# An antibody Fv against the mitomycin resistance protein McrB

The target, McrB from Streptomyces lavendulae: MTSSDGSDLTTLVNVGRSVARYFERIGITEIAQLRDRDPVELYERMSAAFGQRLDPCLLDTVMSAVDQAEGLPARPWWHYTPERKRLLAGEGHDRAGGTAGEGTA

The starting Fv: VH: QVQLVQSGAEVKKPGASVKVSCKASGYYFRNFYLNWMRQAPGQGLEWMGWIYPLDGETTYADKFQGRVTFTLDTSISTAYMELSRLRSDDTAVYYCARGLNPRPGSPLAKWGQGTLVTVSS VL: DVVMTQSPLSLPVTLGQPASISCRSSQSLLHSDGYNYLHWYLQKPGQSPQLLIYLASIQRWGVPDRFSGSGSGTDFTLKISRVEAEDVGVYYCMQSIQDPYTFGQGTKLEIK

Structure prediction before any mutation:
């Protein structure tokens, strides 16, 4: 049985205890729960759970965690920054975690 | 669960147009490229292009340029592929597919069930 | 366009025996990020294609360990260490290094 502190997730590169707590806050405690997930959706759920837009670099870490759960080799989180900036640049006019929305998926 | 559910089979005459829908669920529709492929009976797969719902950008394979249009209705998380001036050799099963990750060129991890379009006179 | 050539196109295999499918591209699939943008799909009879192996050698989670991929540049191989009845179908390689994305002709695997 996995603990509520996310110890299973902390085997992932870039995922320490503080990152694991963000995942726990949205109900994710095991690596298998990251499969087929949208990392932006997870980040927006984390932001909603904390009532504020979280540090964008957290999304880099979430993207890395999702890739690792899908079997991609571990990469430093900063390798994800260009993709994260592209994805979040569109979020200002989107439903997810922000002031603008689109249809639900 | 990520799902892509396509519209039902269609029978068309040469010269007509067809519009196939692909309804997405289980993820943020805007974040992933949607690819369109087709497969003629007994033949292999052929990529037609993609649409990126984030900004509406499209790419069409040269073979289909000028006859195919990809559109979106983001309010119902649905993508459309319209193919015009149909010919008998456009008879195929048409698929939509989403990448494994939000990147262009992503491996196609999620596929719709396919839509048979039959073009006959 | 990048031409993808598969061999064999027909692959009858005795149950429990190994199988190997070759895929050759007309141009290198090695991206500057160090990965080969070559993916393998299986289309079982009456079904949509399913992703087996991506980026040449990464096994999609949930795919049996008997499936493996290898190769780099222009030459790639899909191997099945021990063929089972559920492996019947048509196998496709696909490149996504550049537009238009292209598929191999397919390899039909069947139990003899």
């Amino acid at each position: 049985m996995t603990s509520s502190d996310g110890s299973d997730l902390t085997t992932l590169v870039n995922v320490g205890r503080s990152v694991a707590r963000y995942f726990e806050r949205i109900g994710i405690t095991e690596i298998a729960q990251l499969r087929d997930r949208d990392p932006v959706e997870l980040y927006e759920r984390m932001s909603a759970a904390f009532g504020q837009r979280l540090d964008p670099c957290l999304l880099d870490t979430v993207m890395s965690a999702v890739d690792q759960a899908e079997g991609l080799p571990a990469r430093p989180w900063w390798h994800y920054t260009p993709e994260r900036k592209r994805l979040l640049a569109g979020e200002g006019h989107d439903r997810a975690g922000g002031t603008a929305g689109e249809g639900t998926a | 669960q990520v799902q892509l559910v396509q519209s039902g089979a269609e029978v068309k005459k040469p010269g007509a147009s067809v519009k196939v829908s692909c309804k997405a669920s289980g993820y943020y529709f805007r974040n992933f490229y949607l690819n369109w492929m087709r497969q003629a009976p007994g033949q292999g797969l052929e990529w037609m292009g993609w649409i990126y719902p984030l900004d509406g950008e499209t790419t069409y394979a040269d073979k289909f340029q000028g006859r195919v249009t990809f559109t979106l209705d983001t309010s119902i998380s649905t993508a459309y592929m319209e193919l015009s001036r149909l010919r008998s050799d456009d008879t195929a099963v048409y698929y939509c597919a989403r990448g494994l990750n939000p990147r262009p060129g992503s491996p196609l991890a999620k596929w719709g069930q396919g839509t048979l379009v039959t073009v006959s006179s | 366009d990048v031409v993808m050539t598969q061999s064999p196109l027909s692959l009858p295999v005795t149950l429990g025996q190994p199988a190997s499918i070759s895929c050759r591209s007309s141009q290198s699939l090695l991206h500057s990020d160090g990965y080969n943008y070559l993916h393998w799909y299986l289309q079982k009879p009456g079904q949509s294609p399913q992703l087996l192996i991506y980026l040449a050698s990464i096994q999609r989670w949930g795919v049996p360990d008997r499936f493996s991929g290898s190769g780099s540049g222009t030459d790639f191989t899909l191997k099945i260490s021990r063929v089972e009845a559920e492996d019947v179908g048509v196998y496709y390689c696909m490149q996504s290094i550049q537009d238009p994305y292209t598929f191999g002709q397919g390899t039909k695997l069947e139990i003899k």

The site was largely acidic and spanned three stretches of McrB: Arg35 to Glu44, Asp67 to Arg75, and Tyr80 to Glu91. Antibody residues are prefixed H: or L: and numbered sequentially along each chain; target residues have no prefix. All structures and outcomes were computed rather than measured, and real binding may differ.

## CDR-H2 and the light chain

The mutant combining H:Y52F, L:R60K and L:S96T was set against the starting incumbent, and its predicted binding was inferior. H:Tyr52 had hydrogen-bonded to Arg86, and L:Arg60 had bridged Asp36 and Glu70, while L:Ser96 had no consistent partner. No reliable pose emerged to show which change mattered.

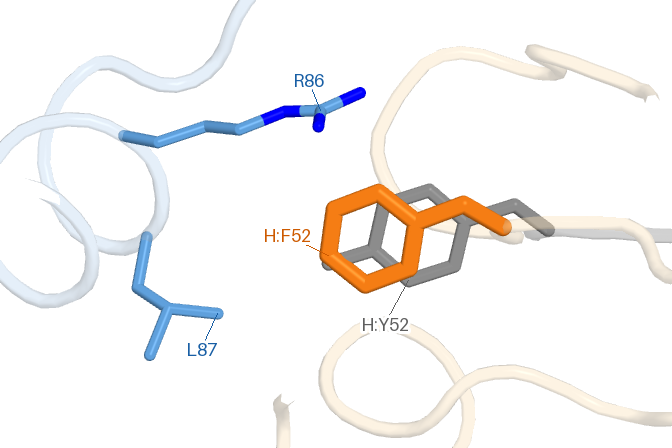
H:Y52F beside Arg86 and Leu87, with the old side chain gray, the new one orange and target residues blue. Here and below, any dashes link polar atoms that lie close in one sampled model; only those that persist from model to model count as bonds in the text.

## CDR-H1 and the light-chain rim

H:Y28P brought a steep decline in predicted affinity. H:Tyr28 had rested against Glu41 and Glu44, and the mutant could not be placed with confidence. Proline removed both the aromatic ring and the backbone NH, and may have distorted the loop.

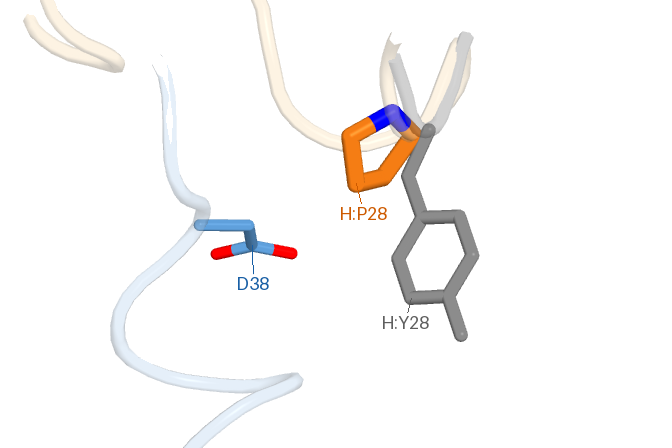
H:Y28P near Asp38, with the old binder laid onto the new pose.

Judged against the incumbent, H:N31S, L:Y35N and L:S96T together improved modelled binding, and all three were kept. H:Ser31 lost the asparagine's hydrogen bond to Asp38 and only grazed Asp38, Val40 and Leu87. L:Tyr35 had lain against Pro73 and Arg75, hydrogen-bonding to the latter, whereas L:Asn35 merely brushed Arg75. L:Thr96 remained unengaged. The gain may have come from a shift in pose, which let H:Arg30 bond to the Leu87 backbone and H:Leu54 meet Arg86.

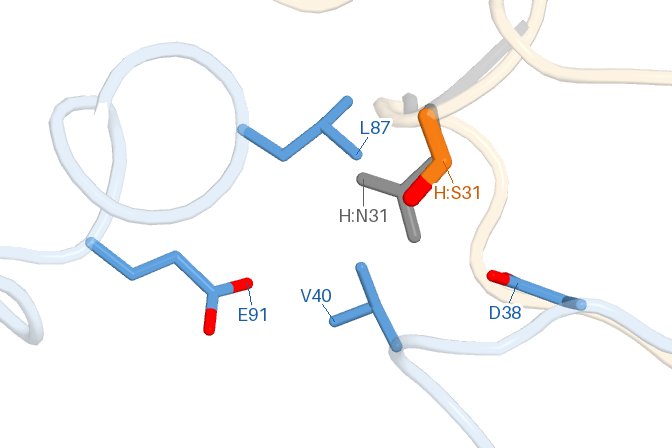
H:N31S with Asp38, Val40, Leu87 and Glu91.

Relative to this new incumbent, H:Y27H made the predicted interaction much weaker. H:Tyr27 had leaned on Asp38, and the mutant had no dependable pose. The smaller, more polar ring perhaps supported the loop less well.

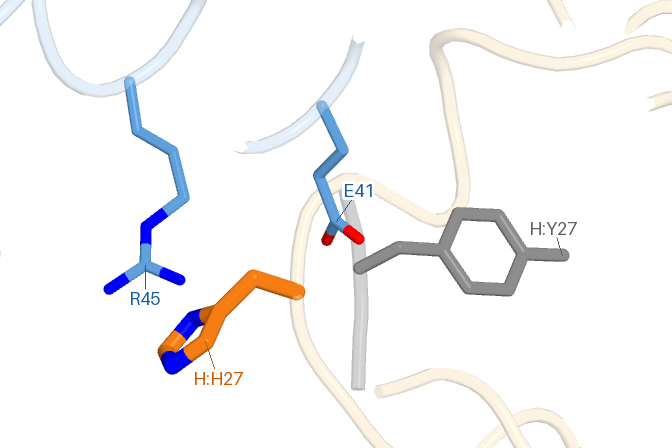
H:Y27H near Glu41 and Arg45, with the old binder laid onto the new pose.

The affinity expected from H:Y28K trailed far behind the incumbent's. H:Tyr28 had been contacting Val40 and bonding to Asp38 through its backbone; with lysine, the placement became uncertain. Nearby acids might seem to invite a positive charge, but the position apparently needed nonpolar bulk more.

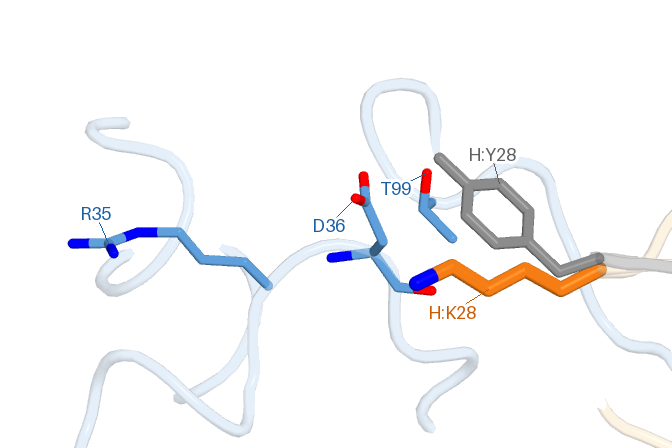
H:Y28K near Arg35, Asp36 and Thr99, with the old binder laid onto the new pose.

## CDR-H3, CDR-H1 and CDR-L2

H:P102Q gave a loss of predicted affinity. Glutamine kept the proline's contact with Leu87 and added Pro39, but the Fv moved. H:Tyr28 reached Gly98 and lost its backbone bond to Asp38, while H:Arg30 left Leu87 and Glu91 for a salt bridge with Asp94. Proline's rigidity may have helped hold the earlier pose.

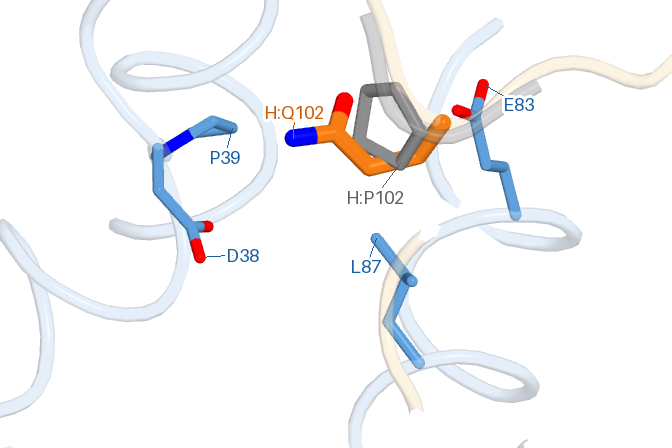
H:P102Q with Asp38, Pro39, Glu83 and Leu87.

Set against the incumbent, the mutant with H:Y28H, L:I58S and L:R60H was far inferior in computed binding. The replaced residues had supplied, respectively, the Asp38 and Val40 contacts, packing against Gly71 and Leu72, and a salt bridge to Asp36. No trustworthy pose remained, and the three effects could not be separated.

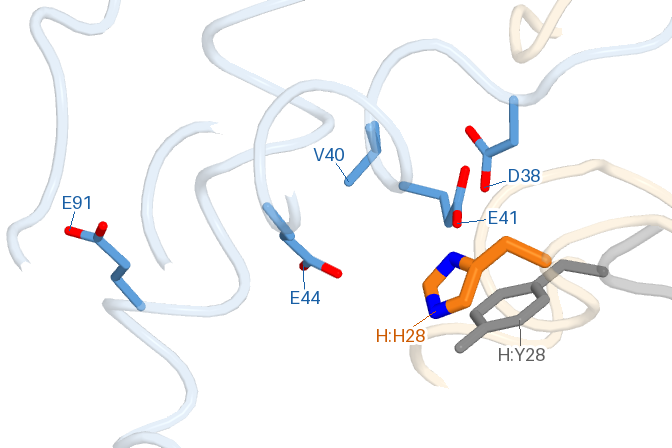
H:Y28H with Asp38, Val40, Glu41, Glu44 and Glu91.

L:I58Q alone caused a sharp decline in predicted affinity. Isoleucine had covered Gly71 and Leu72, and glutamine left the binding mode unresolved. A flexible amide was probably a poor partner for that small nonpolar patch.

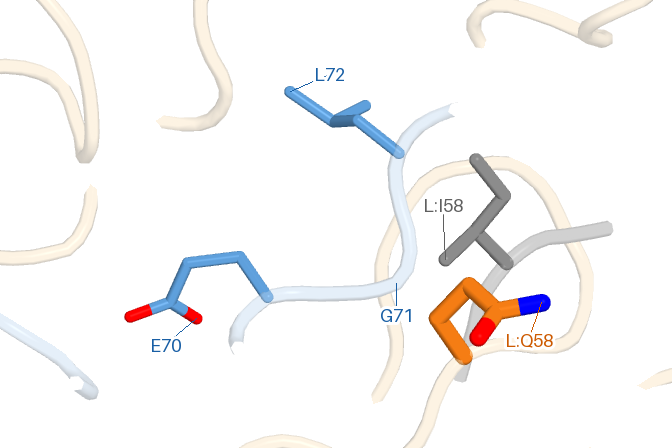
L:I58Q with Glu70, Gly71 and Leu72.

## CDR-H1 at Asp38 and Val40

Judged against the incumbent, H:S31T conferred greatly improved predicted binding and was carried forward. Where serine had scarcely reached the target, threonine hydrogen-bonded to Asp38 and sat against it, although H:Arg30 lost its bond to the Leu87 backbone. The added methyl plausibly filled space and oriented the hydroxyl.

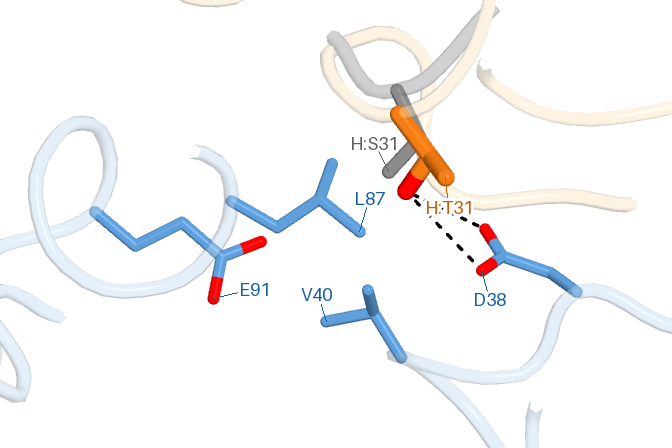
H:S31T with Asp38, Val40, Leu87 and Glu91.

H:Y28L made the modelled interaction stronger, and this mutant became the incumbent. Leucine retained the backbone bond to Asp38 and the packing against Val40 and Glu41, giving up the tyrosine's contact with Glu44. An aromatic ring was thus dispensable, and a compact hydrophobe seemed to fit beside Val40 better.

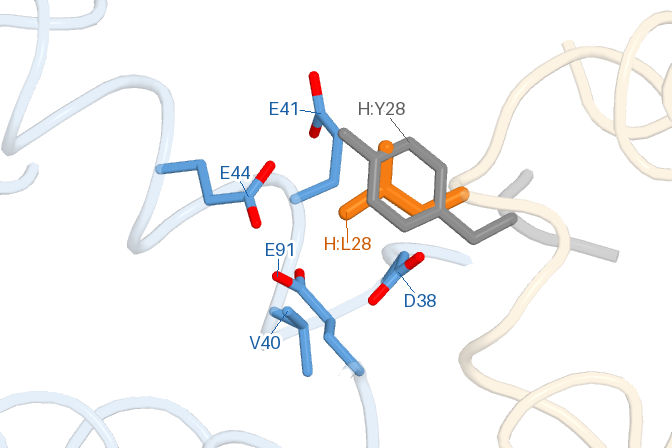
H:Y28L with Asp38, Val40, Glu41, Glu44 and Glu91.

## CDR-H3 and its flanking loops

The predicted affinity of H:N101Y with H:R103N and H:P107D fell far short of the incumbent's. H:Arg103 had formed salt bridges with Asp67 and Glu83, despite lying near Arg75. H:Asn101 had only skimmed Asp67 and Leu72, and H:Pro107 had made no lasting contact. The mutant found no convincing pose. Removing a cation and adding an anion near an acidic surface was a likely cause, though no mutation was tested alone.

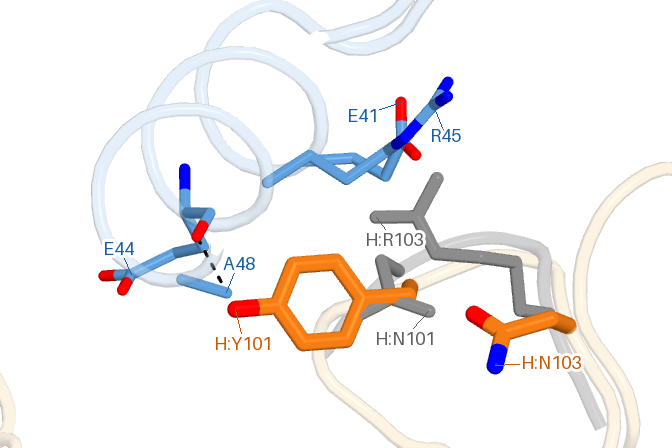
H:N101Y and H:R103N near Glu41, Glu44, Arg45 and Ala48, with the old binder laid onto the new pose.

Combining H:L28H, H:G105V and H:S106V produced a large loss of predicted affinity. Of the three, only H:Leu28 had steadily touched the target, at Asp38, Val40 and Glu41, and the new pose was unreliable. Histidine may have packed poorly there, or the branched valines may have strained CDR-H3.

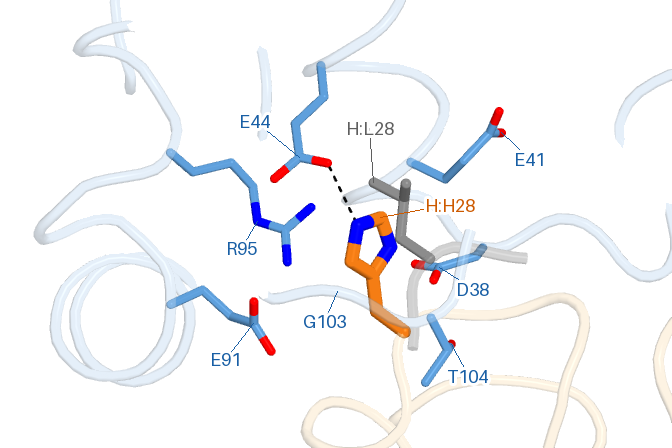
H:L28H with target residues including Asp38, Glu41, Glu44 and Glu91.

When H:N101I, H:S106N and L:W61Y were jointly set against the incumbent, expected binding was far inferior. H:Ile101 firmed up the contact with Leu72, and H:Asn106 stayed unengaged. L:Trp61 had covered Arg35 and Asp36 and hydrogen-bonded to Glu70; tyrosine stayed against Arg35, bonding to it and to the Ala69 backbone instead. The pose shifted, bringing H:Arg30 onto Asp94 and near the like-charged Arg95, and parting H:Tyr27 from Asp38, H:Thr31 from Val40 and H:Pro102 from Leu87. The new contacts apparently did not repay those losses.

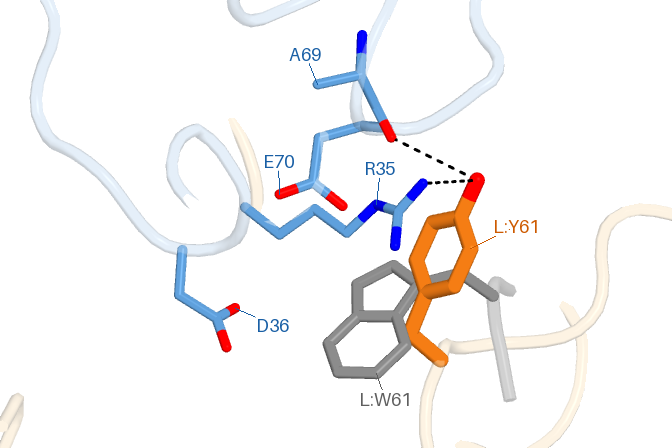
L:W61Y with Arg35, Asp36, Ala69 and Glu70.

## CDR-H2 and the base of CDR-H1

H:Y52F alone showed no real departure from the incumbent's predicted affinity and was not kept. Tyrosine had been only glancing off Arg86 and Leu87, so its hydroxyl probably contributed little. Phenylalanine settled against Arg86 as H:Leu54 let go of it, H:Leu28 replaced H:Tyr27 in packing against Asp38, and L:Leu55 reached Leu72.

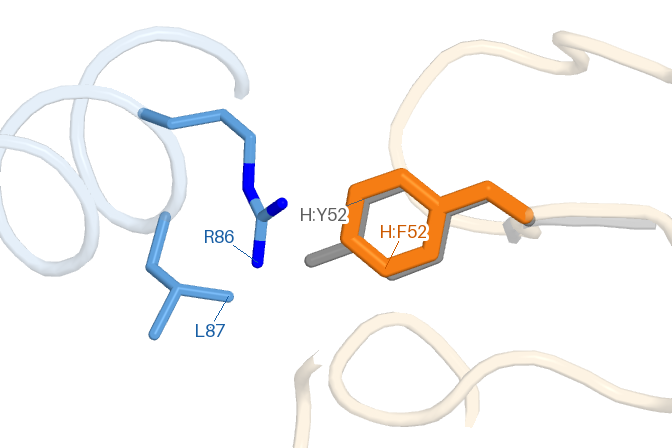
H:Y52F with Arg86 and Leu87.

Judged against the incumbent, H:L34I conferred essentially no change in modelled binding and was also left behind. Neither side chain engaged the target. Elsewhere, H:Asp55 and H:Glu57 gained salt bridges to Arg86, and L:Tyr54 packed against Glu70. These seemed to offset the lost contacts of H:Tyr27 with Asp38, H:Thr31 with Val40 and L:Trp61 with Glu70.

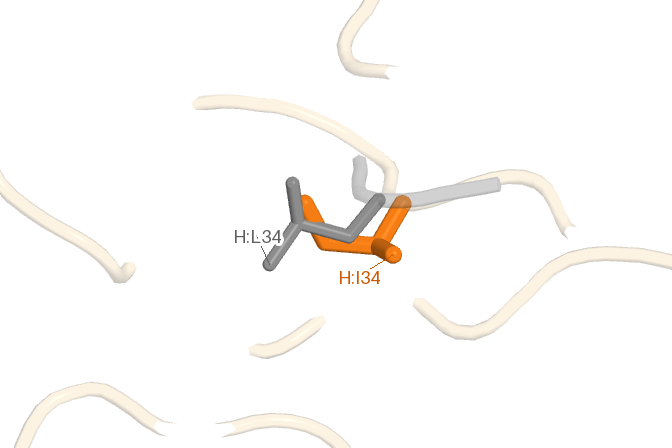
H:L34I, with no target residue close enough to be drawn.

## The whole interface

The best design carried H:Y28L, H:N31T, L:Y35N and L:S96T. Its interface was modelled with confidence, and its predicted binding far exceeded that of the starting Fv.

Its sequence: VH: QVQLVQSGAEVKKPGASVKVSCKASGYLFRTFYLNWMRQAPGQGLEWMGWIYPLDGETTYADKFQGRVTFTLDTSISTAYMELSRLRSDDTAVYYCARGLNPRPGSPLAKWGQGTLVTVSS VL: DVVMTQSPLSLPVTLGQPASISCRSSQSLLHSDGNNYLHWYLQKPGQSPQLLIYLASIQRWGVPDRFSGSGSGTDFTLKISRVEAEDVGVYYCMQTIQDPYTFGQGTKLEIK

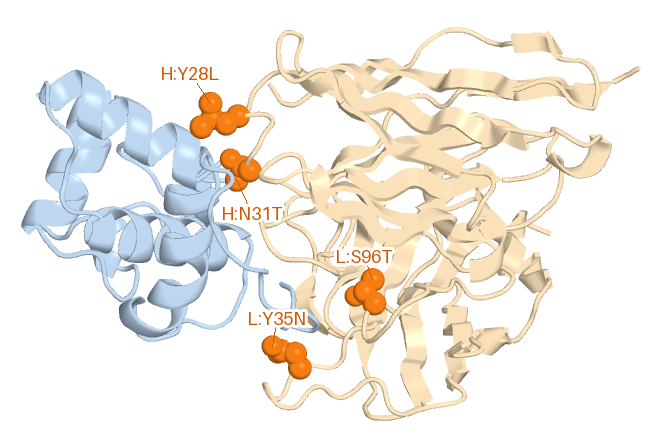
The final complex, with McrB pale blue, the Fv pale orange and side chains that differ from the start as orange spheres.

The predictions favored a CDR-H1 fitted closely around Asp38 and Val40: tyrosine at H:27, a hydrophobe such as leucine at H:28 with its backbone free to bond to Asp38, and threonine at H:31 for both hydrogen bonding and packing. They also favored nonpolar partners for the nonpolar patches, with L:Ile58 on Gly71 and Leu72 and H:Pro102 on Leu87.

The target's acids were met by H:Arg30 at Glu44 and Glu91, H:Arg103 at Asp67 and Glu83, H:Lys110 and L:Arg60 at Asp36, and L:Trp61 at Glu70, although none of these was mutated alone. Conservative changes at H:34 and H:52 were tolerated. The changes to avoid, by these predictions, were proline or lysine at H:28, histidine at H:27 and possibly H:28, and glutamine at L:58 or H:102.